The target was a bacterial Roadblock/LAMTOR2 domain-containing protein.

Target sequence: MAKLDQLIREIQTELGADFLYMEVVGSDGLSIAGANLTSLDVAAVAARLTMVVKLAGKVADKLNLGEVEENLITVDKGYSLMHELGDGSYFVVLGLARDAALGVARMLMKDYSEQLWDAIPR

Starting antibody VH and VL, each numbered sequentially: VH: QVQLVQSGAEMKKPGSSVKVSCKASGGTSSNYIIDWVRQAPGQGLEWMGGIYPVYGTTKYAEKFQGRLTITADRATNTAYMELSSLRFEDTAIYYCARVHLSFREGNYIPYWGQGTLVTVSS VL: DIVMTQSPLSLPVTPGEPASISCRSNQSEFAPFDSLYLNWYLQRPGQSPQVLIYFGDYRAPGVPDRFSGSGSGTDFTLKISRVEAEDVGVYYCMQELQVPHTFGPGTKVDIK

A model of the two together, with the target as the first chain:
């Protein structure tokens, strides 16, 4: 938990003003760590995004497209970028400002994915 | 694979409490939920509640709130349920169940205990 | 609470014939996603339940392909294309979308 919180703060620092929220969420919709700079109930939003991640995975499987690496929702107020961690029992959602550089966010998710997974209590 | 072995049958009087244990063997993942499900004689299955042992978080069906306590001991890989203020209608077989958690396969119960008969009579 | 119903509650079958079990929920919170949280369990006489179908329509390991699940929204179906004697038992649908998680009342499948 302390290491997971530290990693989230590192990602928040790297993104600066582009960072809106981040949550680490289990397959049951439980948020175990996060940071939220918005007025949204992001833990509840993340629980609902669990359904999107599951559906995307099922669609990819039914169409034989391979493993899902990323889900991205682009809206007028920003982005929600989602990546599964490790064995697919957890995912991270990263909320970004509308003008964020997605390339930076994707690089951070790639660079931090293994560390985030290793920091989840087991 | 995972085996769930429950404690033995119990004979109880109304107003007393019962504590049922559920010990897992095999499997090493800490990313699971233990659910408790009961079945009254000749009746269907009823979900009672569950625990996420790594985090200690619990959920209860509202009808059992205040009477049911679910706990887990990670050192011994054992979950417990305790039902207090027993009534005649609490006579049932009580199952523990280990929930598989996955974004890729959904959440479902591949492993069930053998069941524990609890009989409430005067 | 999501109330699950099943139809029929008792289903006598002849071996070799098809069987179909309906499961319905009284509400749909997230219609395109509801099936992702719909599972089917078989309880054979004197046994603990066992998973047959999960994630709406995935067959559990070892479950024969004569079993299939389908449905969306509030209506779900379990089909057995050709019933065999070993299929006797009580079939339960279960939703895991909302707490409390709830089962249907069960459909008892028996050989005529």
């Amino acid at each position: 938990m302390a290491k997971l919180d530290q990693l989230i703060r590192e990602i928040q620092t790297e993104l600066g003003a582009d960072f809106l929220y981040m949550e680490v969420v289990g397959s049951d919709g439980l948020s175990i760590a996060g940071a939220n700079l918005t007025s949204l109930d992001v833990a509840a939003v993340a629980a609902r995004l669990t359904m999107v991640v599951k559906l995307a995975g099922k669609v990819a499987d039914k169409l034989n497209l391979g493993e899902v690496e990323e889900n991205l929702i682009t809206v007028d107020k920003g982005y929600s970028l989602m990546h599964e961690l490790g064995d697919g029992s957890y995912f991270v959602v990263l909320g970004l400002a509308r003008d964020a550089a997605l390339g930076v966010a994707r690089m951070l998710m790639k660079d931090y994915s293994e560390q985030l997974w290793d920091a989840i209590p087991r | 694979q995972v085996q769930l072995v429950q404690s033995g049958a119990e004979m109880k009087k109304p107003g007393s409490s019962v504590k049922v244990s559920c010990k897992a063997s095999g499997g090493t993942s800490s990313n699971y939920i233990i659910d408790w499900v009961r079945q009254a004689p000749g009746q269907g299955l009823e979900w009672m509640g569950g625990i996420y042992p790594v985090y200690g978080t619990t959920k209860y069906a509202e009808k059992f709130q205040g009477r049911l306590t679910i706990t887990a001991d990670r050192a011994t890989n054992t979950a417990y349920m305790e039902l207090s203020s027993l009534r005649f209608e609490d006579t049932a077989i009580y199952y523990c169940a280990r929930v598989h958690l996955s974004f890729r396969e959904g959440n479902y119960i591949p492993y069930w205990g053998q069941g524990t008969l609890v009989t409430v009579s005067s | 609470d999501i109330v699950m119903t099943q139809s029929p509650l008792s289903l006598p079958v002849t071996p070799g014939e098809p069987a179909s079990i309906s499961c319905r929920s009284n509400q749909s919170e997230f219609a395109p996603f509801d099936s992702l949280y719909l599972n089917w369990y078989l309880q054979r006489p004197g046994q603990s339940p066992q998973v047959l179908i999960y994630f709406g329509d995935y067959r559990a390991p070892g479950v024969p392909d004569r079993f299939s699940g389908s449905g969306s929204g509030t209506d779900f179906t379990l089909k057995i294309s050709r019933v065999e004697a070993e299929d006797v038992g009580v079939y339960y649908c279960m939703q895991e979308l909302q707490v409390p998680h709830t089962f249907g009342p069960g459909t008892k499948v028996d050989i005529k």

All structures and binding outcomes here were predicted by computation, not measured.

## Variant 1: VH 33 and 101

Asparagine in place of VH Ile33, with glutamate in place of VH Leu101, was predicted to be severely damaging relative to the starting design, the first reference. Ile33 in CDR-H1 had rested against target Asp28; asparagine made no lasting contact, and the binder shifted. Glutamate in CDR-H3 only grazed Asp28, as leucine had, but may have added charge repulsion.

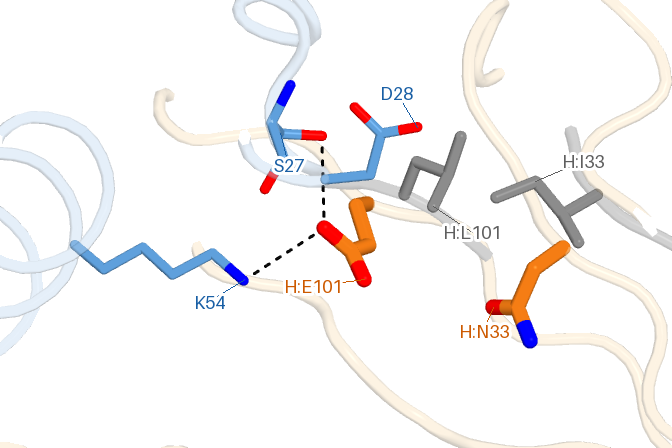
Glutamate at VH 101 and asparagine at VH 33 are shown with target Ser27, Asp28 and Lys54 (old side chains gray, new orange, target blue). Only one of the repeated predictions is pictured each time, with dashes for its possible hydrogen bonds; the text goes by what most predictions agree on, which may be fewer bonds.

## Variant 2: VL 36

Phenylalanine in place of VL Leu36 was predicted to be very damaging. Both side chains reached from CDR-L1 to Lys54, Leu55 and Lys58 on a target helix, although VL Phe33 now lost target Val52. The ring may have fitted this surface less well.

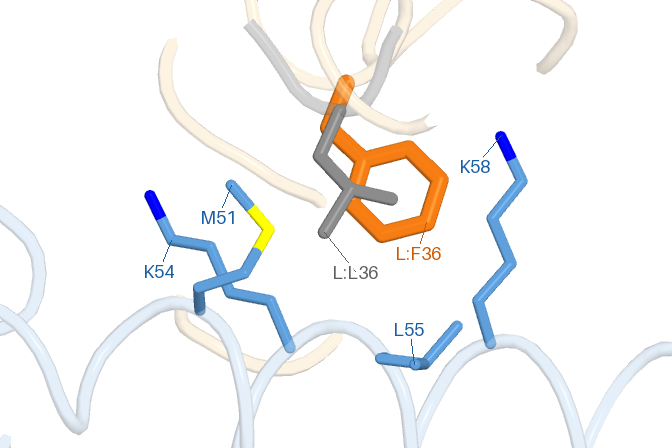
Phenylalanine at VL 36 appears with target Met51, Lys54, Leu55 and Lys58.

## Variant 3: VL 58

With glutamate in place of VL Tyr58, the predicted effect was strongly damaging. This CDR-L2 tyrosine had lain against target Lys58 and hydrogen-bonded to target Asp61. Glutamate exchanged both contacts for a salt bridge to target Lys62, apparently a poor trade, perhaps because water weakens exposed ion pairs.

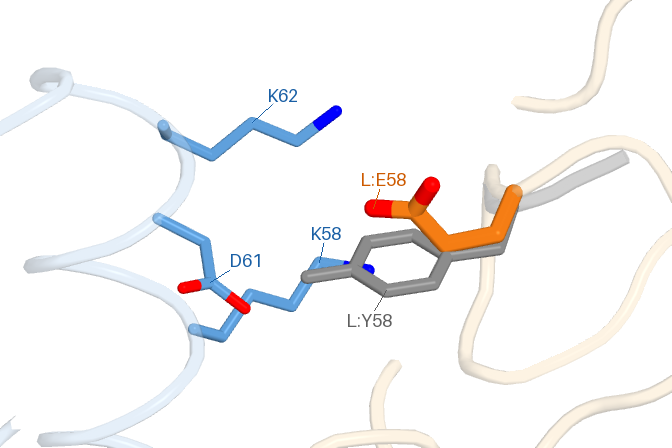
Glutamate at VL 58 is drawn with target Lys58, Asp61 and Lys62.

## Variant 4: VL 36 and 58

Tyrosine in place of VL Leu36 and glutamine in place of VL Tyr58 were together predicted to be severely damaging. Both original residues had leaned on target Lys58, so packing along the helix plausibly suffered. The new complex was too uncertain to confirm this.

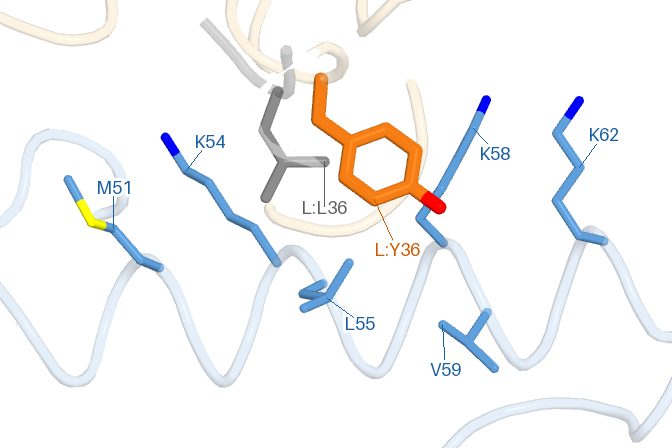
Tyrosine at VL 36 is shown with target residues including Lys54, Leu55 and Lys58.

## Variant 5: VL 55 and 58

Serine in place of VL Phe55, paired with arginine in place of VL Tyr58, was highly damaging in the prediction. Both rings had covered target Lys58, with Phe55 also reaching target Lys54. No reliable arrangement emerged, but losing them and adding positive charge near lysines were plausible causes.

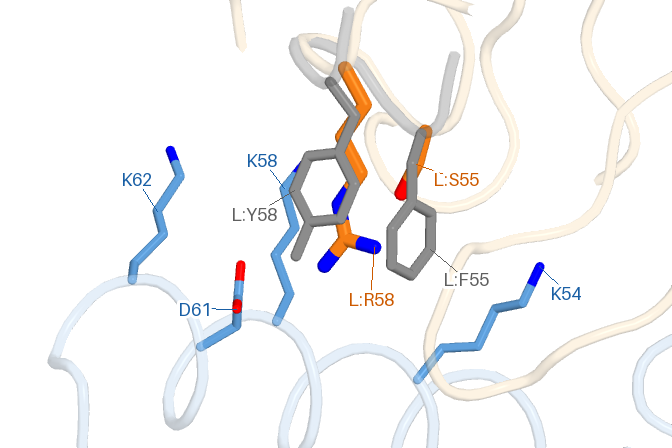
Serine at VL 55 and arginine at VL 58 appear with target Lys54, Lys58, Asp61 and Lys62.

## Variant 6: VH 31 and 103

Aspartate in place of VH Asn31, with leucine in place of VH Phe103, was predicted to be advantageous, and this variant became the reference. In CDR-H1, asparagine's hydrogen bond to target Ser89 gave way to bonding and packing between aspartate and target Tyr90.

In CDR-H3, leucine occupied much the same site as phenylalanine, among target Val53, Lys54, Tyr90 and Phe91, and kept the backbone hydrogen bond to target Gly88. It left target Gly26 and Thr50 while gaining packing against target Glu84 and Gly88. Either replacement, or both, could have supplied the benefit.

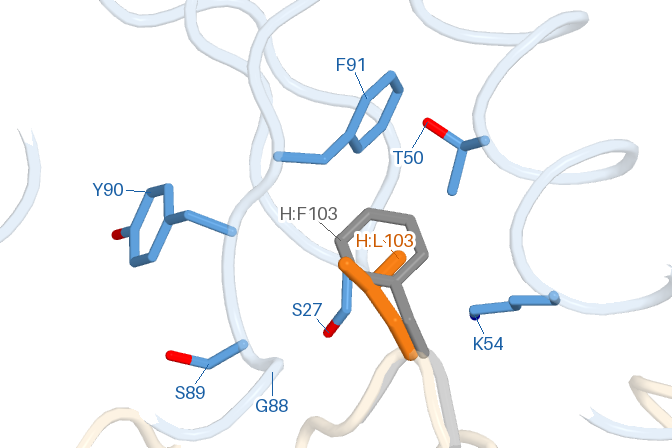
Leucine at VH 103 is shown with target residues including Lys54, Gly88, Tyr90 and Phe91.

## Variant 7: VL 56

Leucine in place of VL Gly56 was predicted to be very damaging. Glycine had only brushed target Lys58, and the variant could not be placed reliably. CDR-L2 may have needed glycine's small size or backbone freedom.

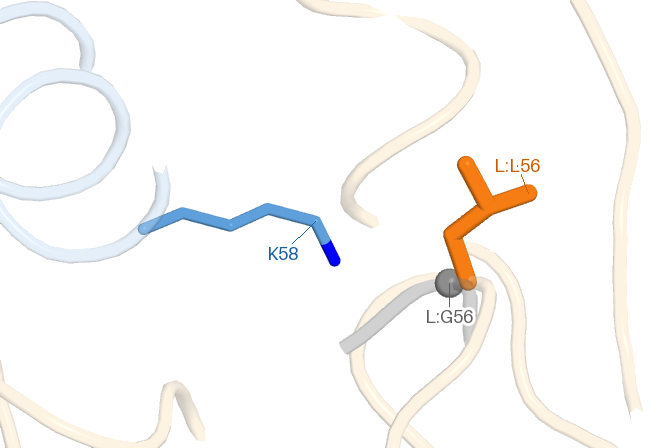
Leucine at VL 56 is drawn with target Lys58.

## Variant 8: VH 55

For serine in place of VH Tyr55, the predicted effect was damaging. The CDR-H2 tyrosine had touched target Met1, Ile32 and Pro121 and hydrogen-bonded to target Tyr90. Serine held none of these contacts, probably because it was too short.

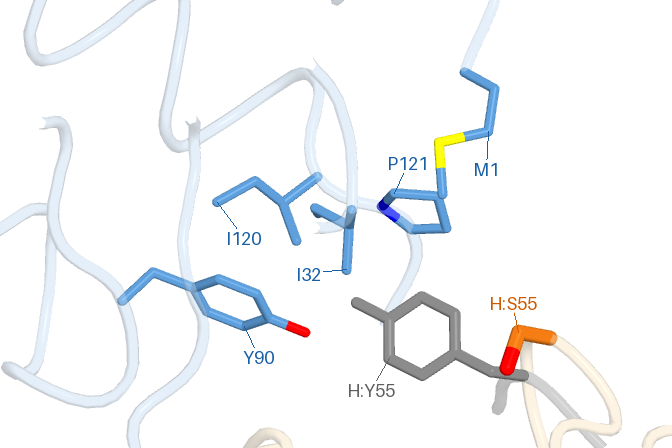
Serine at VH 55 appears with target Met1, Ile32, Tyr90, Ile120 and Pro121.

## Variant 9: VH 102 and 103

Threonine in place of VH Ser102 and isoleucine in place of VH Leu103 were predicted to be severely damaging together. The original pair had made backbone hydrogen bonds with target Ser27 and Gly88. Both new side chains branch next to the backbone and may have strained the loop, though their placement was uncertain.

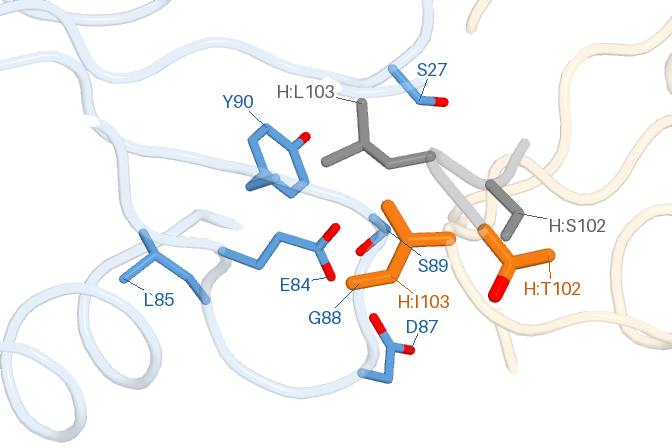
Threonine at VH 102 and isoleucine at VH 103 are overlaid on the reference pose with target residues including Ser27, Glu84 and Gly88.

## Variant 10: VL 30 and 57

Combining tyrosine in place of VL Phe30 with tryptophan in place of VL Asp57 was predicted to be highly damaging. Phe30 had contacted target Arg48 and Met51, while Asp57 had formed salt bridges with target Lys58 and Lys62. The new contacts were unresolved, but neutral tryptophan could not have preserved those bridges.

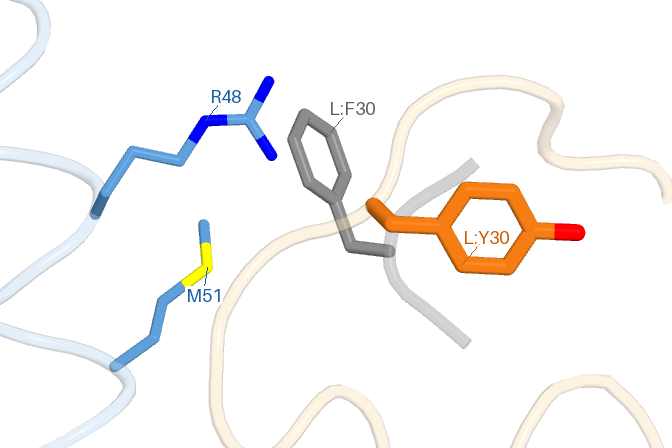
Tyrosine at VL 30 is overlaid on the reference pose with target Arg48 and Met51.

## Variant 11: VH 103 and VL 36

Tyrosine in place of VH Leu103, alongside isoleucine in place of VL Leu36, was strongly damaging in the prediction. No dependable complex resulted. A hydroxyl may have suited the site by target Val53 and Phe91 poorly, or altered branching may have disturbed packing against target Leu55.

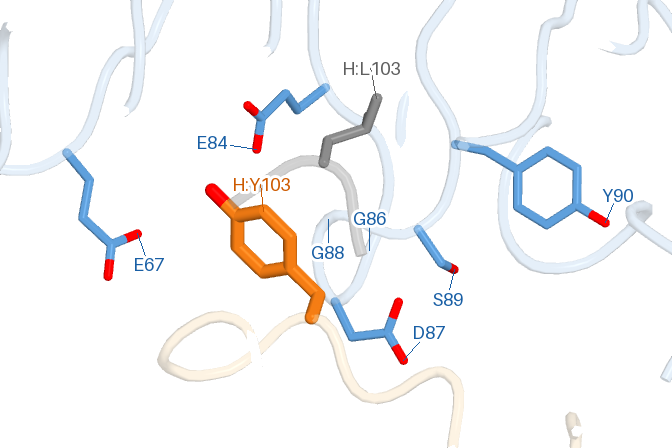
Tyrosine at VH 103 is superimposed on the reference pose with target residues including Glu67, Glu84 and Tyr90.

## Variant 12: VH 101

Phenylalanine in place of VH Leu101 was predicted to be severely damaging. Leucine had merely skimmed target Ser27 and Ser89, and the variant's position was uncertain, so the contacts did not explain the result.

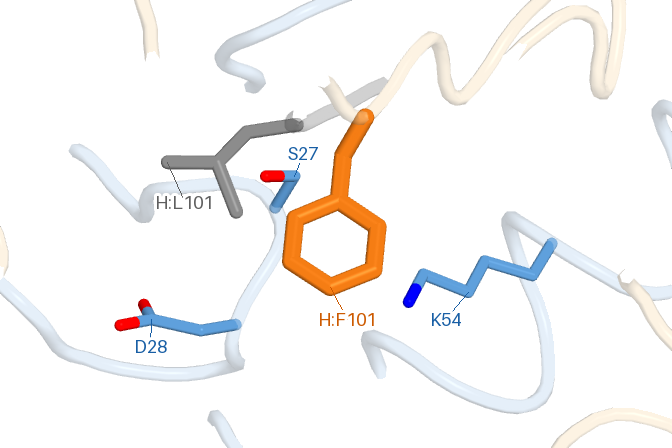
Phenylalanine at VH 101 appears with target Ser27, Asp28 and Lys54.

## Variant 13: VH 52 and VL 58

With phenylalanine in place of VH Tyr52 and glutamate in place of VL Tyr58, the predicted effect was very damaging. The first removed a CDR-H2 hydroxyl that had bonded to target Tyr90, and the complex could not be modeled reliably. Because the glutamate had been damaging alone, the hydroxyl's importance remained open.

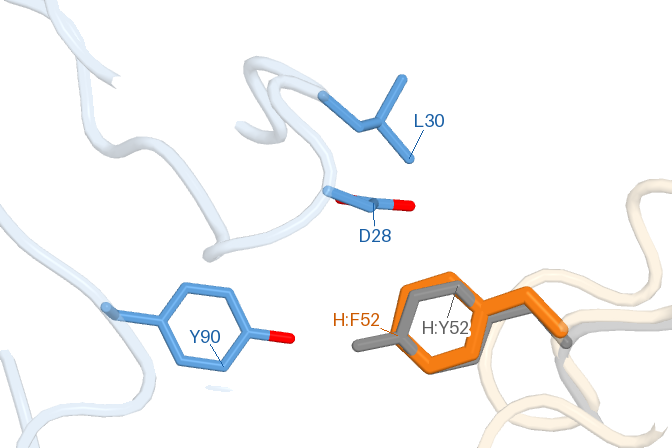
Phenylalanine at VH 52 is overlaid on the reference pose with target Asp28, Leu30 and Tyr90.

## Variant 14: VH 55

Phenylalanine in place of VH Tyr55 was predicted to be highly damaging. Like serine earlier, it gave up tyrosine's hydrogen bond to target Tyr90, suggesting that this bond mattered. Without a trustworthy structure, it was unclear why keeping the ring fared worse than removing it.

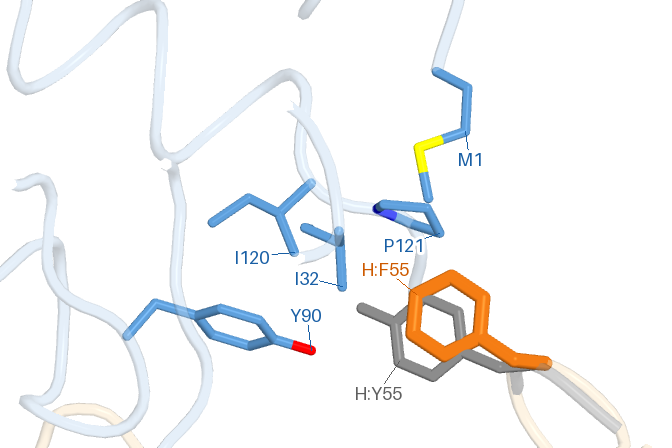
Phenylalanine at VH 55 is superimposed on the reference pose with target residues including Ile32, Tyr90 and Pro121.

## Variant 15: VL 34

Methionine in place of VL Asp34 was predicted to be advantageous and was carried into the new reference. Neither residue steadily touched the target, so direct contacts offered no explanation; an effect on CDR-L1 shape or charge was possible. VL Phe33 lost target Val52, as in variant 2, suggesting that this contact was dispensable.

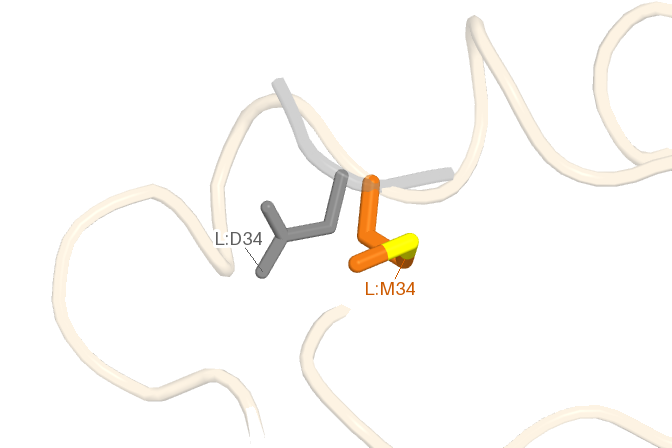
Methionine at VL 34 is shown with no target residue close enough to draw.

## Variant 16: VL 35

Asparagine in place of VL Ser35 was predicted to be tolerated, with essentially no change, and the reference kept serine. Asparagine turned a glancing contact with target Lys58 into a hydrogen bond, which perhaps only repaid the cost of displacing water.

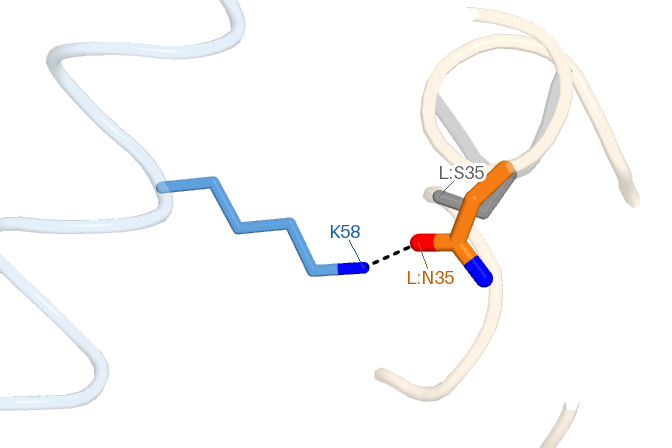
Asparagine at VL 35 is drawn with target Lys58.

## Variant 17: VH 101 and VL 33

Tyrosine in place of VH Leu101, with methionine in place of VL Phe33, was predicted to be strongly damaging. Methionine retained contact with target Met51 and Leu55, and tyrosine settled against target Ser27 and Asp28. However, VH Tyr52, Tyr55 and Arg74 lost contacts with target Asp28, Leu30 and Arg122, respectively. Together with variant 12, this suggested that a ring fitted poorly at VH 101, although methionine may have contributed.

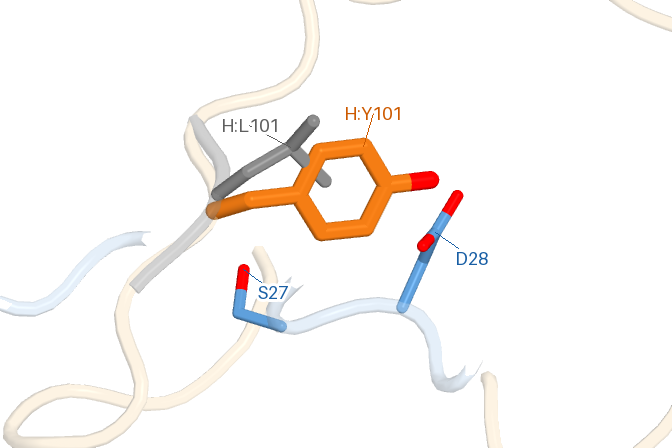
Tyrosine at VH 101 appears with target Ser27 and Asp28.

## The resulting design

Variant 15, carrying VH Asp31, VH Leu103 and VL Met34, was the best overall and was predicted to be far better than the start.

Its sequence was: VH: QVQLVQSGAEMKKPGSSVKVSCKASGGTSSDYIIDWVRQAPGQGLEWMGGIYPVYGTTKYAEKFQGRLTITADRATNTAYMELSSLRFEDTAIYYCARVHLSLREGNYIPYWGQGTLVTVSS VL: DIVMTQSPLSLPVTPGEPASISCRSNQSEFAPFMSLYLNWYLQRPGQSPQVLIYFGDYRAPGVPDRFSGSGSGTDFTLKISRVEAEDVGVYYCMQELQVPHTFGPGTKVDIK

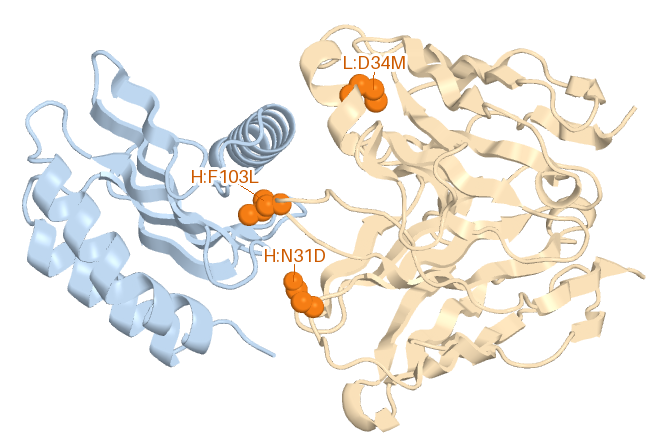
The whole complex shows the target in pale blue, the binder in pale orange and the replaced side chains as orange spheres.

## What the predictions favored

In VH, the predictions favored leucine at 103, nestled by target Val53, Tyr90 and Phe91, together with aspartate at 31. They preferred tyrosine at 55, which combined packing with a hydrogen bond to target Tyr90. The best design also retained VH Ile33 and Tyr52 against target Asp28, and salt bridges from VH Arg104, which was never varied, to target Glu67 and Glu84.

In VL, they favored hydrophobic and aromatic side chains along the target helix, most clearly Leu36 and Tyr58, supported by Phe30, Phe33 and Phe55. Acidic VL Asp57 complemented the target's lysines, while methionine was preferred to aspartate at VL 34.

The predictions argued against rings at VL 36 or VH 101, bulk at VL 56, and giving up tyrosine at VH 55 or VL 58, even where a new salt bridge was offered in return.